Engineer: The target is the RQC P-site tRNA stabilizing factor from Bacillota, possibly just one domain of it: MRVDKFLKVSRLIKRRTLAKEICDSGRVEVNGRVAKAGTEVNVGDTLVIRFGQRILTVRIDQIVEQIRKENVLELYTVLQDEKRRSSREDSDEEDEDDLDD

The starting design is an 87-residue minibinder: QNFYSLKDAADFLEDNYKKYDKEYILKEIIMTVKLFVDAQIEEPEEYDKEIKNIKNLDNLKIFLKKIAKITGEDPKIYENAVNLAIQ

Here is the predicted structure of the unmutated complex.
Amino acid sequence: MRVDKFLKVSRLIKRRTLAKEICDSGRVEVNGRVAKAGTEVNVGDTLVIRFGQRILTVRIDQIVEQIRKENVLELYTVLQDEKRRSSREDSDEEDEDDLDD
Amino acid sequence: QNFYSLKDAADFLEDNYKKYDKEYILKEIIMTVKLFVDAQIEEPEEYDKEIKNIKNLDNLKIFLKKIAKITGEDPKIYENAVNLAIQ
């Protein structure tokens, strides 16, 4: 399956045209290699999606042509979700307000 | 599942406006704005032309205020970050 289609089917990105733009701007890697919108993906592949300072890493668990919205989390496992808060030390100590996690 | 937040764009701008040039910062924020509009706005394609015309941080500020009114979010989070970066 094309990676831009997978992004749409998984609802990681709603519009396929935007999924294509994200890929073709070099913000998506498949197995550590920068992908194009037409790059093929398979079960077990790792996707890295970068937008701004947020980097989402997923492993593809299933490839299907269509899926119900409530079942999209069956298609991938989130391996890492890096939410850049600040550069590093001082203000990024959210120990007070972060409920446990 | 919403991975796209205008607060993330504001935080990025606030943390990085000294570190990177304004063109790079604007490009990264515009992508976040595109993703947010796609996810949160009923007819996101109606905003494609306006987003394409965002050429500087002042244009971005005006657009973010408009989107905040549509989604019901507080624009002050975005305004403060943009004003800091414009100086």

How does it sit?

Analyst: All structures and binding effects here are computed, not measured. The binder's opening loop lays Phe3 and Tyr4 against target Leu12 and Phe51. Its second helix sets Met31 and Leu35 against a nonpolar patch around target Ile22. Binder Asp8 forms a salt bridge with target Arg54, Glu28 with target Arg27, and Asp38 and Asp48 with target Arg15. This design is our first template.

Engineer: What does Lys7→Gln + Gln40→His do?

Analyst: It is predicted to bind better and becomes the template. Lys7, in the first helix, sits near target Arg85, so neutral glutamine may relieve repulsion. Neither Gln7 nor either residue at position 40 has a steady contact, but binder Phe3 gains packing with target Val78, and Asp8 with target Phe51 and Arg54. The credit cannot be divided between the changes.

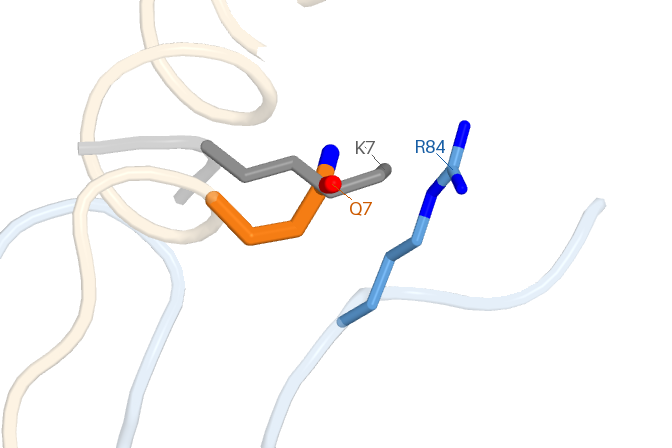
Lys7→Gln near target Arg84, with the old side chain gray, the new one orange and target residues blue. In every panel, a dashed line is a polar contact in that particular model; a bond that most other predictions lack is treated as absent in the text.

Engineer: And Phe3→Trp + Phe12→Leu?

Analyst: That comes out far behind in the prediction. Trp3 reaches target Phe51 but gives up target Val78 and a backbone hydrogen bond to Arg54. In the first helix, Phe12 rests on target Gly52 and Gln53, while leucine only grazes Gln53. Binder Asp8 also loses its salt bridge. The bulkier ring, the smaller leucine or both may fit poorly.

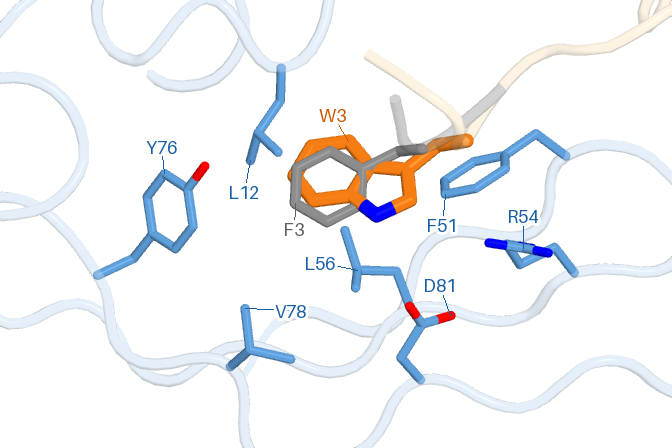
Phe3→Trp among target Leu12, Phe51, Arg54, Leu56 and Val78.

Engineer: Suppose the pair is Phe3→Trp + Leu35→Asn.

Analyst: It is predicted to bind much worse. No reliable binding arrangement emerges, so the new contacts are unknown. The template's Leu35 nestles among target Ile13, Leu18, Ile22 and Phe51, where a polar amide would plausibly be costly to bury.

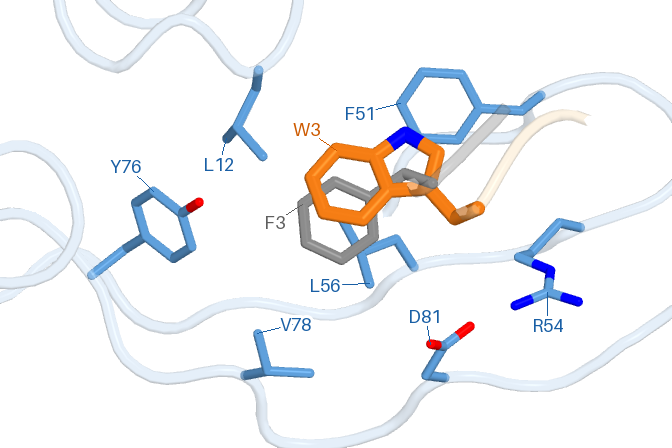
Phe3→Trp with target Leu12, Phe51, Leu56 and Val78.

Engineer: How about Phe3→Gln + Leu35→Ile?

Analyst: This is expected to reduce affinity sharply. Gln3 merely brushes target Arg54, abandoning the ring's packing with Leu12, Leu56 and Val78. Ile35, branched nearer the backbone than leucine, keeps only target Ile22 and Phe51. The binder shifts, and its Tyr4 loses hold of target Leu12. Weakened nonpolar packing at both sites is a likely cause.

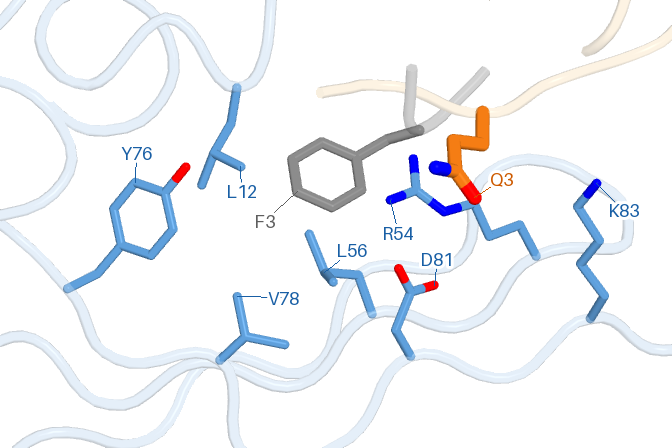
Phe3→Gln beside target Leu12, Arg54, Leu56 and Val78.

Engineer: What happens with Phe3→Leu + Asp38→Leu?

Analyst: The variant falls far behind in the prediction, and its placement is too uncertain to read contacts from. Asp38, in the second helix, hydrogen-bonds to the backbone of target Lys14 and Arg15 and pairs with the latter's charge. A leucine side chain can do neither, although losing the Phe3 ring may also matter.

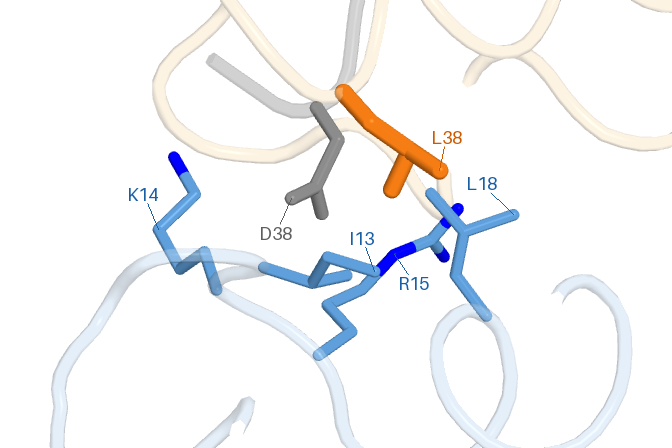
Asp38→Leu near target Lys14, Arg15 and Leu18, with the variant laid onto the template's pose.

Engineer: Where does Phe12→Leu + Glu28→Asp land?

Analyst: It is predicted to bind far worse. Yet binder Leu12 still lies against target Gly52 and Gln53, and the shorter Asp28 keeps the salt bridge to target Arg27. The contacts do not explain the drop.

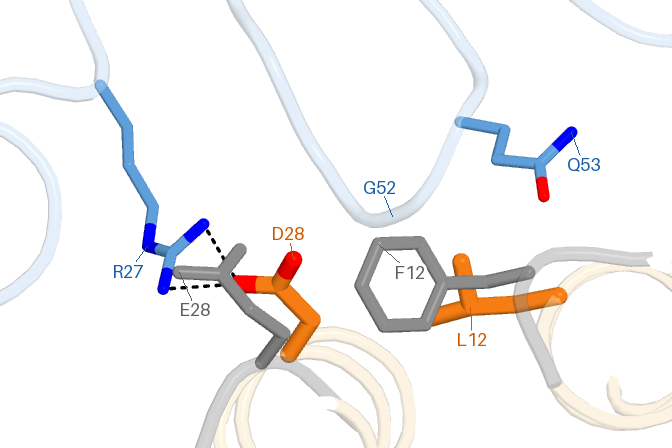
Phe12→Leu and Glu28→Asp with target Arg27, Gly52 and Gln53.

Engineer: What about Ser5→Lys + Lys27→Arg?

Analyst: This pair is expected to enhance affinity, and both changes enter the template. Position 5, in the opening loop, has no steady contact before or after. Binder residue 27, in the second helix, only skims the target's Arg27 either way. No contact at these positions accounts for the gain.

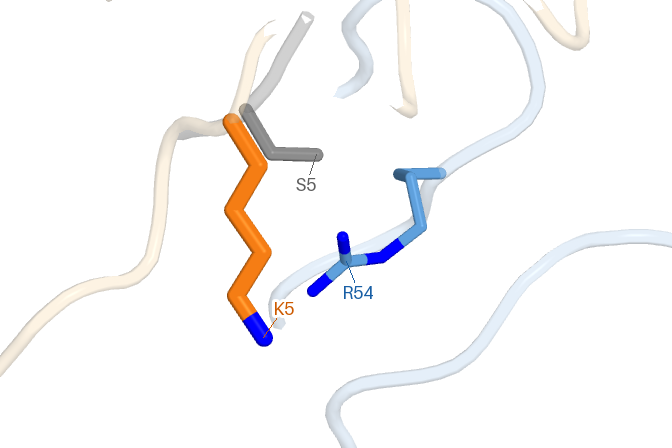
Ser5→Lys near target Arg54.

Engineer: And Lys5→His + Pro44→Ile?

Analyst: The prediction puts it far behind. His5 makes only a glancing contact with target Arg54. Pro44, in the third helix, leans on target Lys14 and Arg15, whereas isoleucine keeps just Arg15. Backbone hydrogen bonds to target Lys14 from binder Asp38 and Ile41 vanish, though Ala39 gains one. Proline's rigidity may help hold this stretch in register.

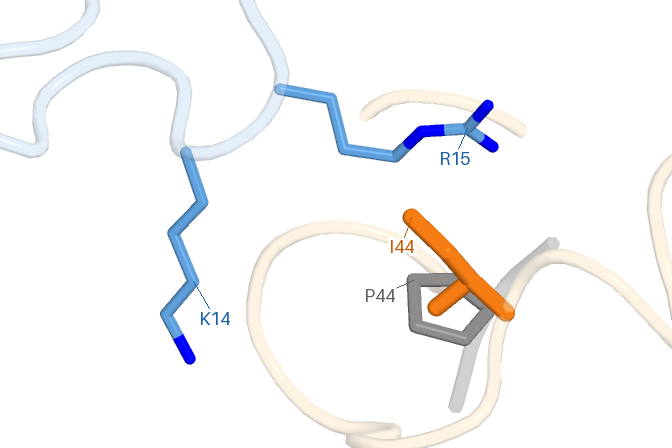
Pro44→Ile beside target Lys14 and Arg15.

Engineer: How does Lys49→Glu + Lys65→Ile fare?

Analyst: It comes out ahead in the prediction and is the new template. These positions, in the third and fourth helices, make no steady target contact before or after. Making the binder more negative might suit the target's lysine- and arginine-rich face, but that is only an inference.

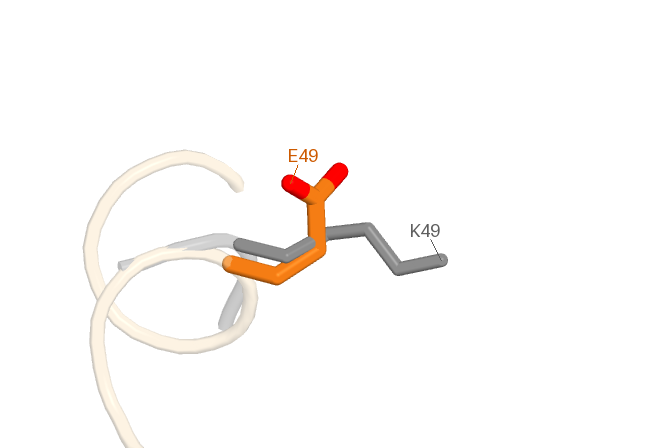
Lys49→Glu, with no target residue close enough to be drawn.

Engineer: What comes of Phe3→Met + Glu28→Arg?

Analyst: Affinity is expected to fall steeply. Met3 retains target Leu12, Leu56 and Tyr76 but misses Val78. Arg28 hydrogen-bonds to the backbone of target Gly52, yet it replaces the salt bridge to target Arg27 with two neighboring positive charges. That repulsion probably contributes, and binder Asn16 also loses its hydrogen bond to target Gln53.

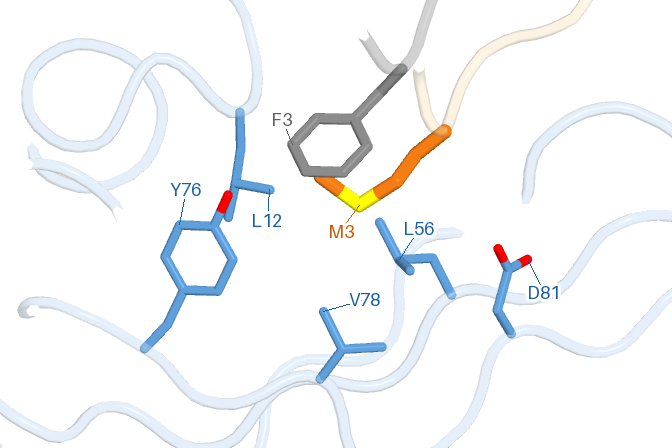
Phe3→Met among target Leu12, Leu56, Tyr76 and Val78.

Engineer: Take Tyr4→Ile + Asp38→Met.

Analyst: It is predicted to bind much worse. Ile4 still touches target Phe51 but loses tyrosine's packing and hydrogen bond with target Leu12. Met38 lies along target Lys14, Arg15 and Leu18 without aspartate's hydrogen bonds or salt bridge. Nonpolar contact seems a poor substitute for these polar anchors, though their separate costs are unknown.

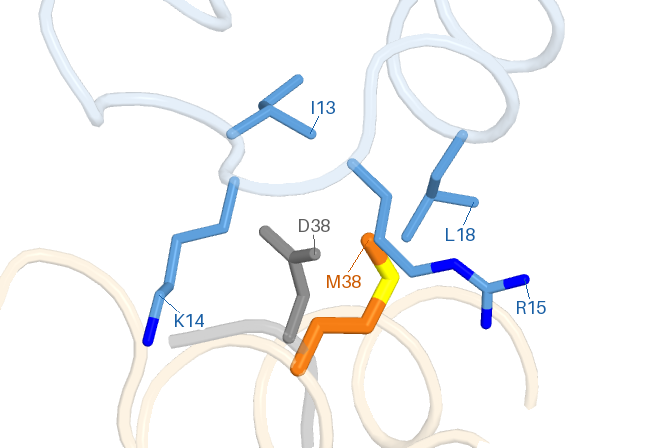
Asp38→Met with target Ile13, Lys14, Arg15 and Leu18.

Engineer: And Glu45→Asp + Asp48→Asn, in the third helix?

Analyst: Predicted binding is about the same, so the template stays. Asn48 trades the salt bridge to target Arg15 for a hydrogen bond, while Asp45 forms a bridge where glutamate hardly made contact. One change may offset the other, even though binder Ile41 loses its backbone bond to target Lys14.

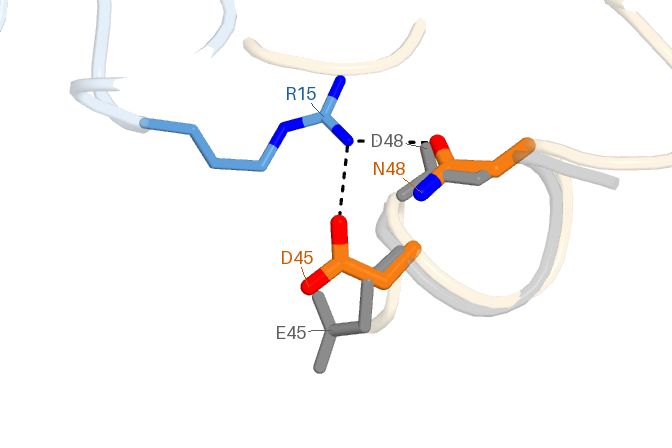
Glu45→Asp and Asp48→Asn around target Arg15.

Engineer: What does Phe3→Leu + Leu35→Val give?

Analyst: A variant that comes out far behind in the prediction. Leu3 makes a backbone hydrogen bond to target Arg54, but of the ring's four packing partners it keeps only Leu56. Val35 holds target Ile13 and loses Ile22 and Phe51. Both side chains remain hydrophobic, which suggests that size and shape matter too.

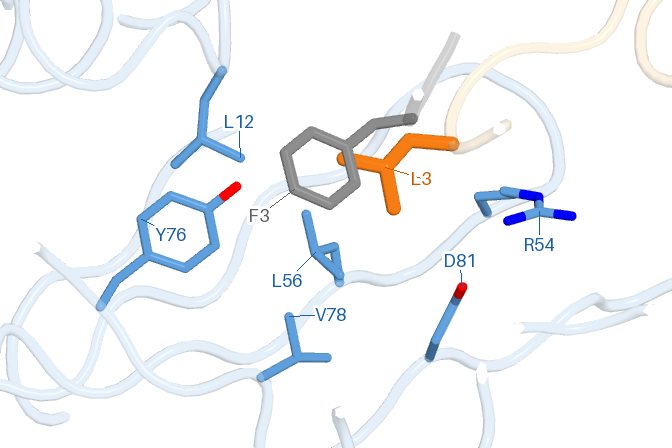
Phe3→Leu with target Leu12, Arg54, Leu56, Tyr76 and Val78.

Engineer: How about Met31→Thr + Thr32→Phe, in the second helix?

Analyst: This is expected to reduce affinity. Met31 spans target Glu21, Ile22 and Arg27, while the shorter threonine reaches only Arg27, adding a hydrogen bond there. Phe32 firms up a faint contact with target Phe51, and binder Asp8 gains a salt bridge to target Lys83. These gains apparently fail to replace methionine's reach.

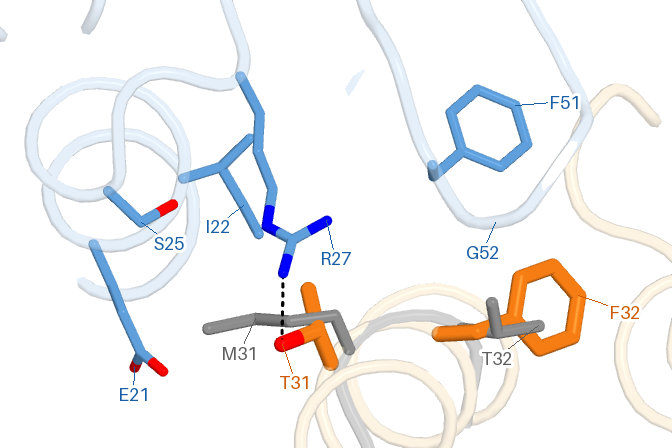
Met31→Thr and Thr32→Phe near target Glu21, Ile22, Arg27 and Phe51.

Engineer: And Asp15→Glu + Leu35→Ala?

Analyst: It is predicted to bind far worse. Glu15, in the first helix, drops aspartate's hydrogen bond to target Gln53, and Ala35 touches only target Phe51. The binder repositions: its Thr32 now bonds to target Gln53, while its Asn16 no longer does. An underfilled space at position 35 could be behind the shift.

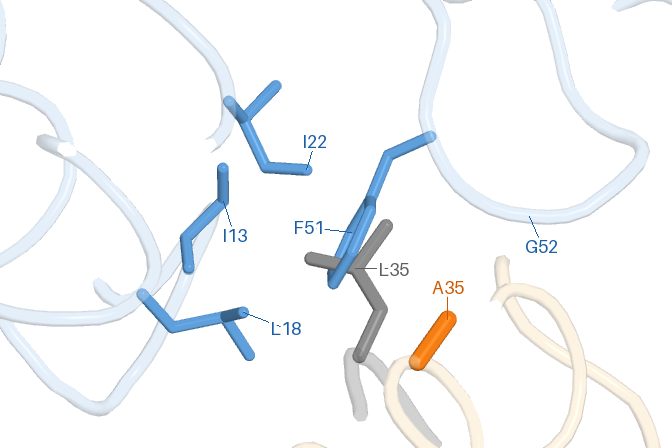
Leu35→Ala among target Ile13, Leu18, Ile22 and Phe51.

Engineer: What is the effect of Lys5→Pro + Glu23→Lys?

Analyst: It comes out level in the prediction and is not carried forward. In this template Lys5 sits near the like-charged target Arg54; proline rests against that residue instead, and binder Tyr4 gains target Leu56. Position 23 has no steady contact either way. Its added positive charge might cancel a benefit, but the contacts cannot tell us.

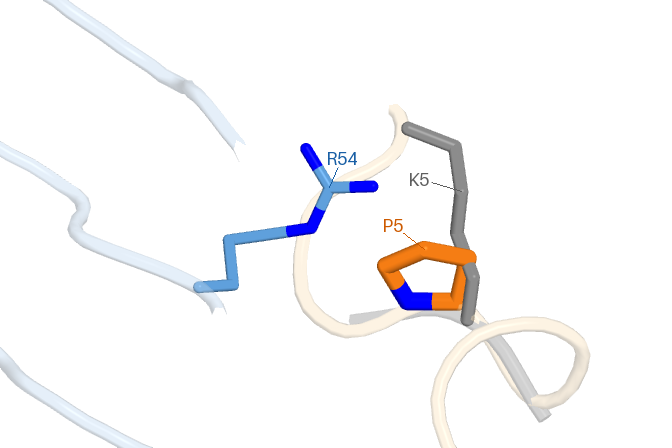
Lys5→Pro beside target Arg54.

Engineer: And Asp8→Gln + Glu45→Gln?

Analyst: Affinity is expected to be essentially unchanged, and the template stands. Gln8 gives up the salt bridge to target Arg54, only brushing it and Phe51, and binder Asp11 loses its bridge to target Lys83. Position 45 grazes target Arg15 as before. Those two bridges therefore look dispensable here.

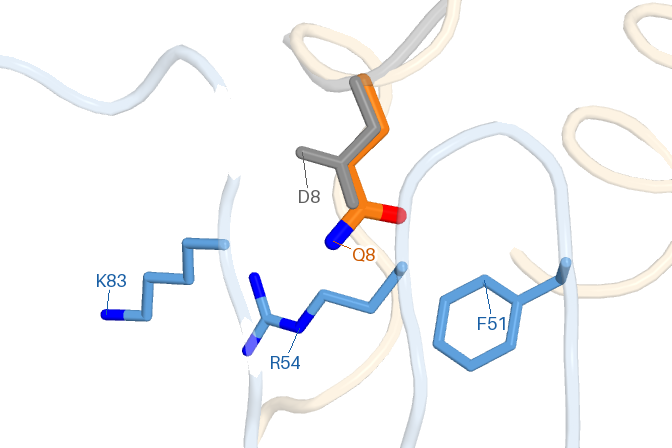
Asp8→Gln near target Phe51, Arg54 and Lys83.

Engineer: Which design is best overall?

Analyst: The one carrying Ser5→Lys + Lys7→Gln + Lys27→Arg + Gln40→His + Lys49→Glu + Lys65→Ile. It is predicted to bind far better than the start, with a confidently modelled interface. Its sequence is: QNFYKLQDAADFLEDNYKKYDKEYILREIIMTVKLFVDAHIEEPEEYDEEIKNIKNLDNLKIFLIKIAKITGEDPKIYENAVNLAIQ

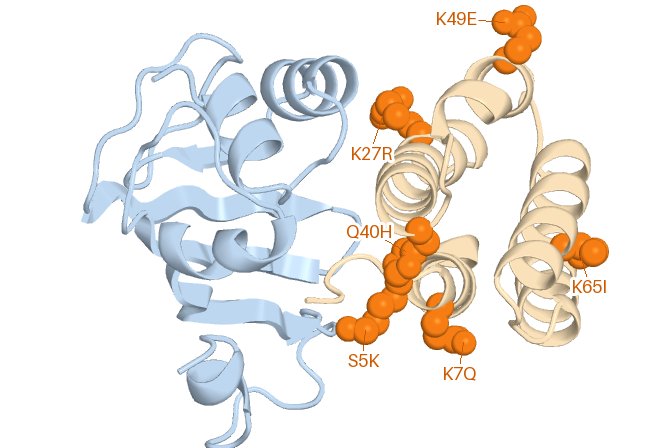
The final complex, with the target pale blue, the binder pale orange and side chains that differ from the start as orange spheres.

Engineer: So what does this target want from a binder?

Analyst: The predictions favor preserving the central contacts, since the gains come from peripheral or noncontacting positions. Changes always come in pairs, so each preference is an inference.

The favored nonpolar side chains are phenylalanine at binder position 3, against target Leu12, Leu56, Tyr76 and Val78; leucine at 35, against target Ile13, Ile22 and Phe51; and a long methionine at 31, reaching target Ile22. Phe12 beside target Gln53 and Pro44 beside target Arg15 also look worth keeping.

Among polar contacts, the predictions favor binder Tyr4 bonding to the backbone of target Leu12, Asp38 gripping target Lys14 and Arg15, and Glu28 facing target Arg27. Binder positions 8, 45 and 48 appear more forgiving, though a nearby acid for target Arg15 may still help.

They disfavor shrinking, reshaping or adding polarity at binder positions 3 and 35, enlarging Phe3, making position 38 nonpolar, and putting a positive charge at 28.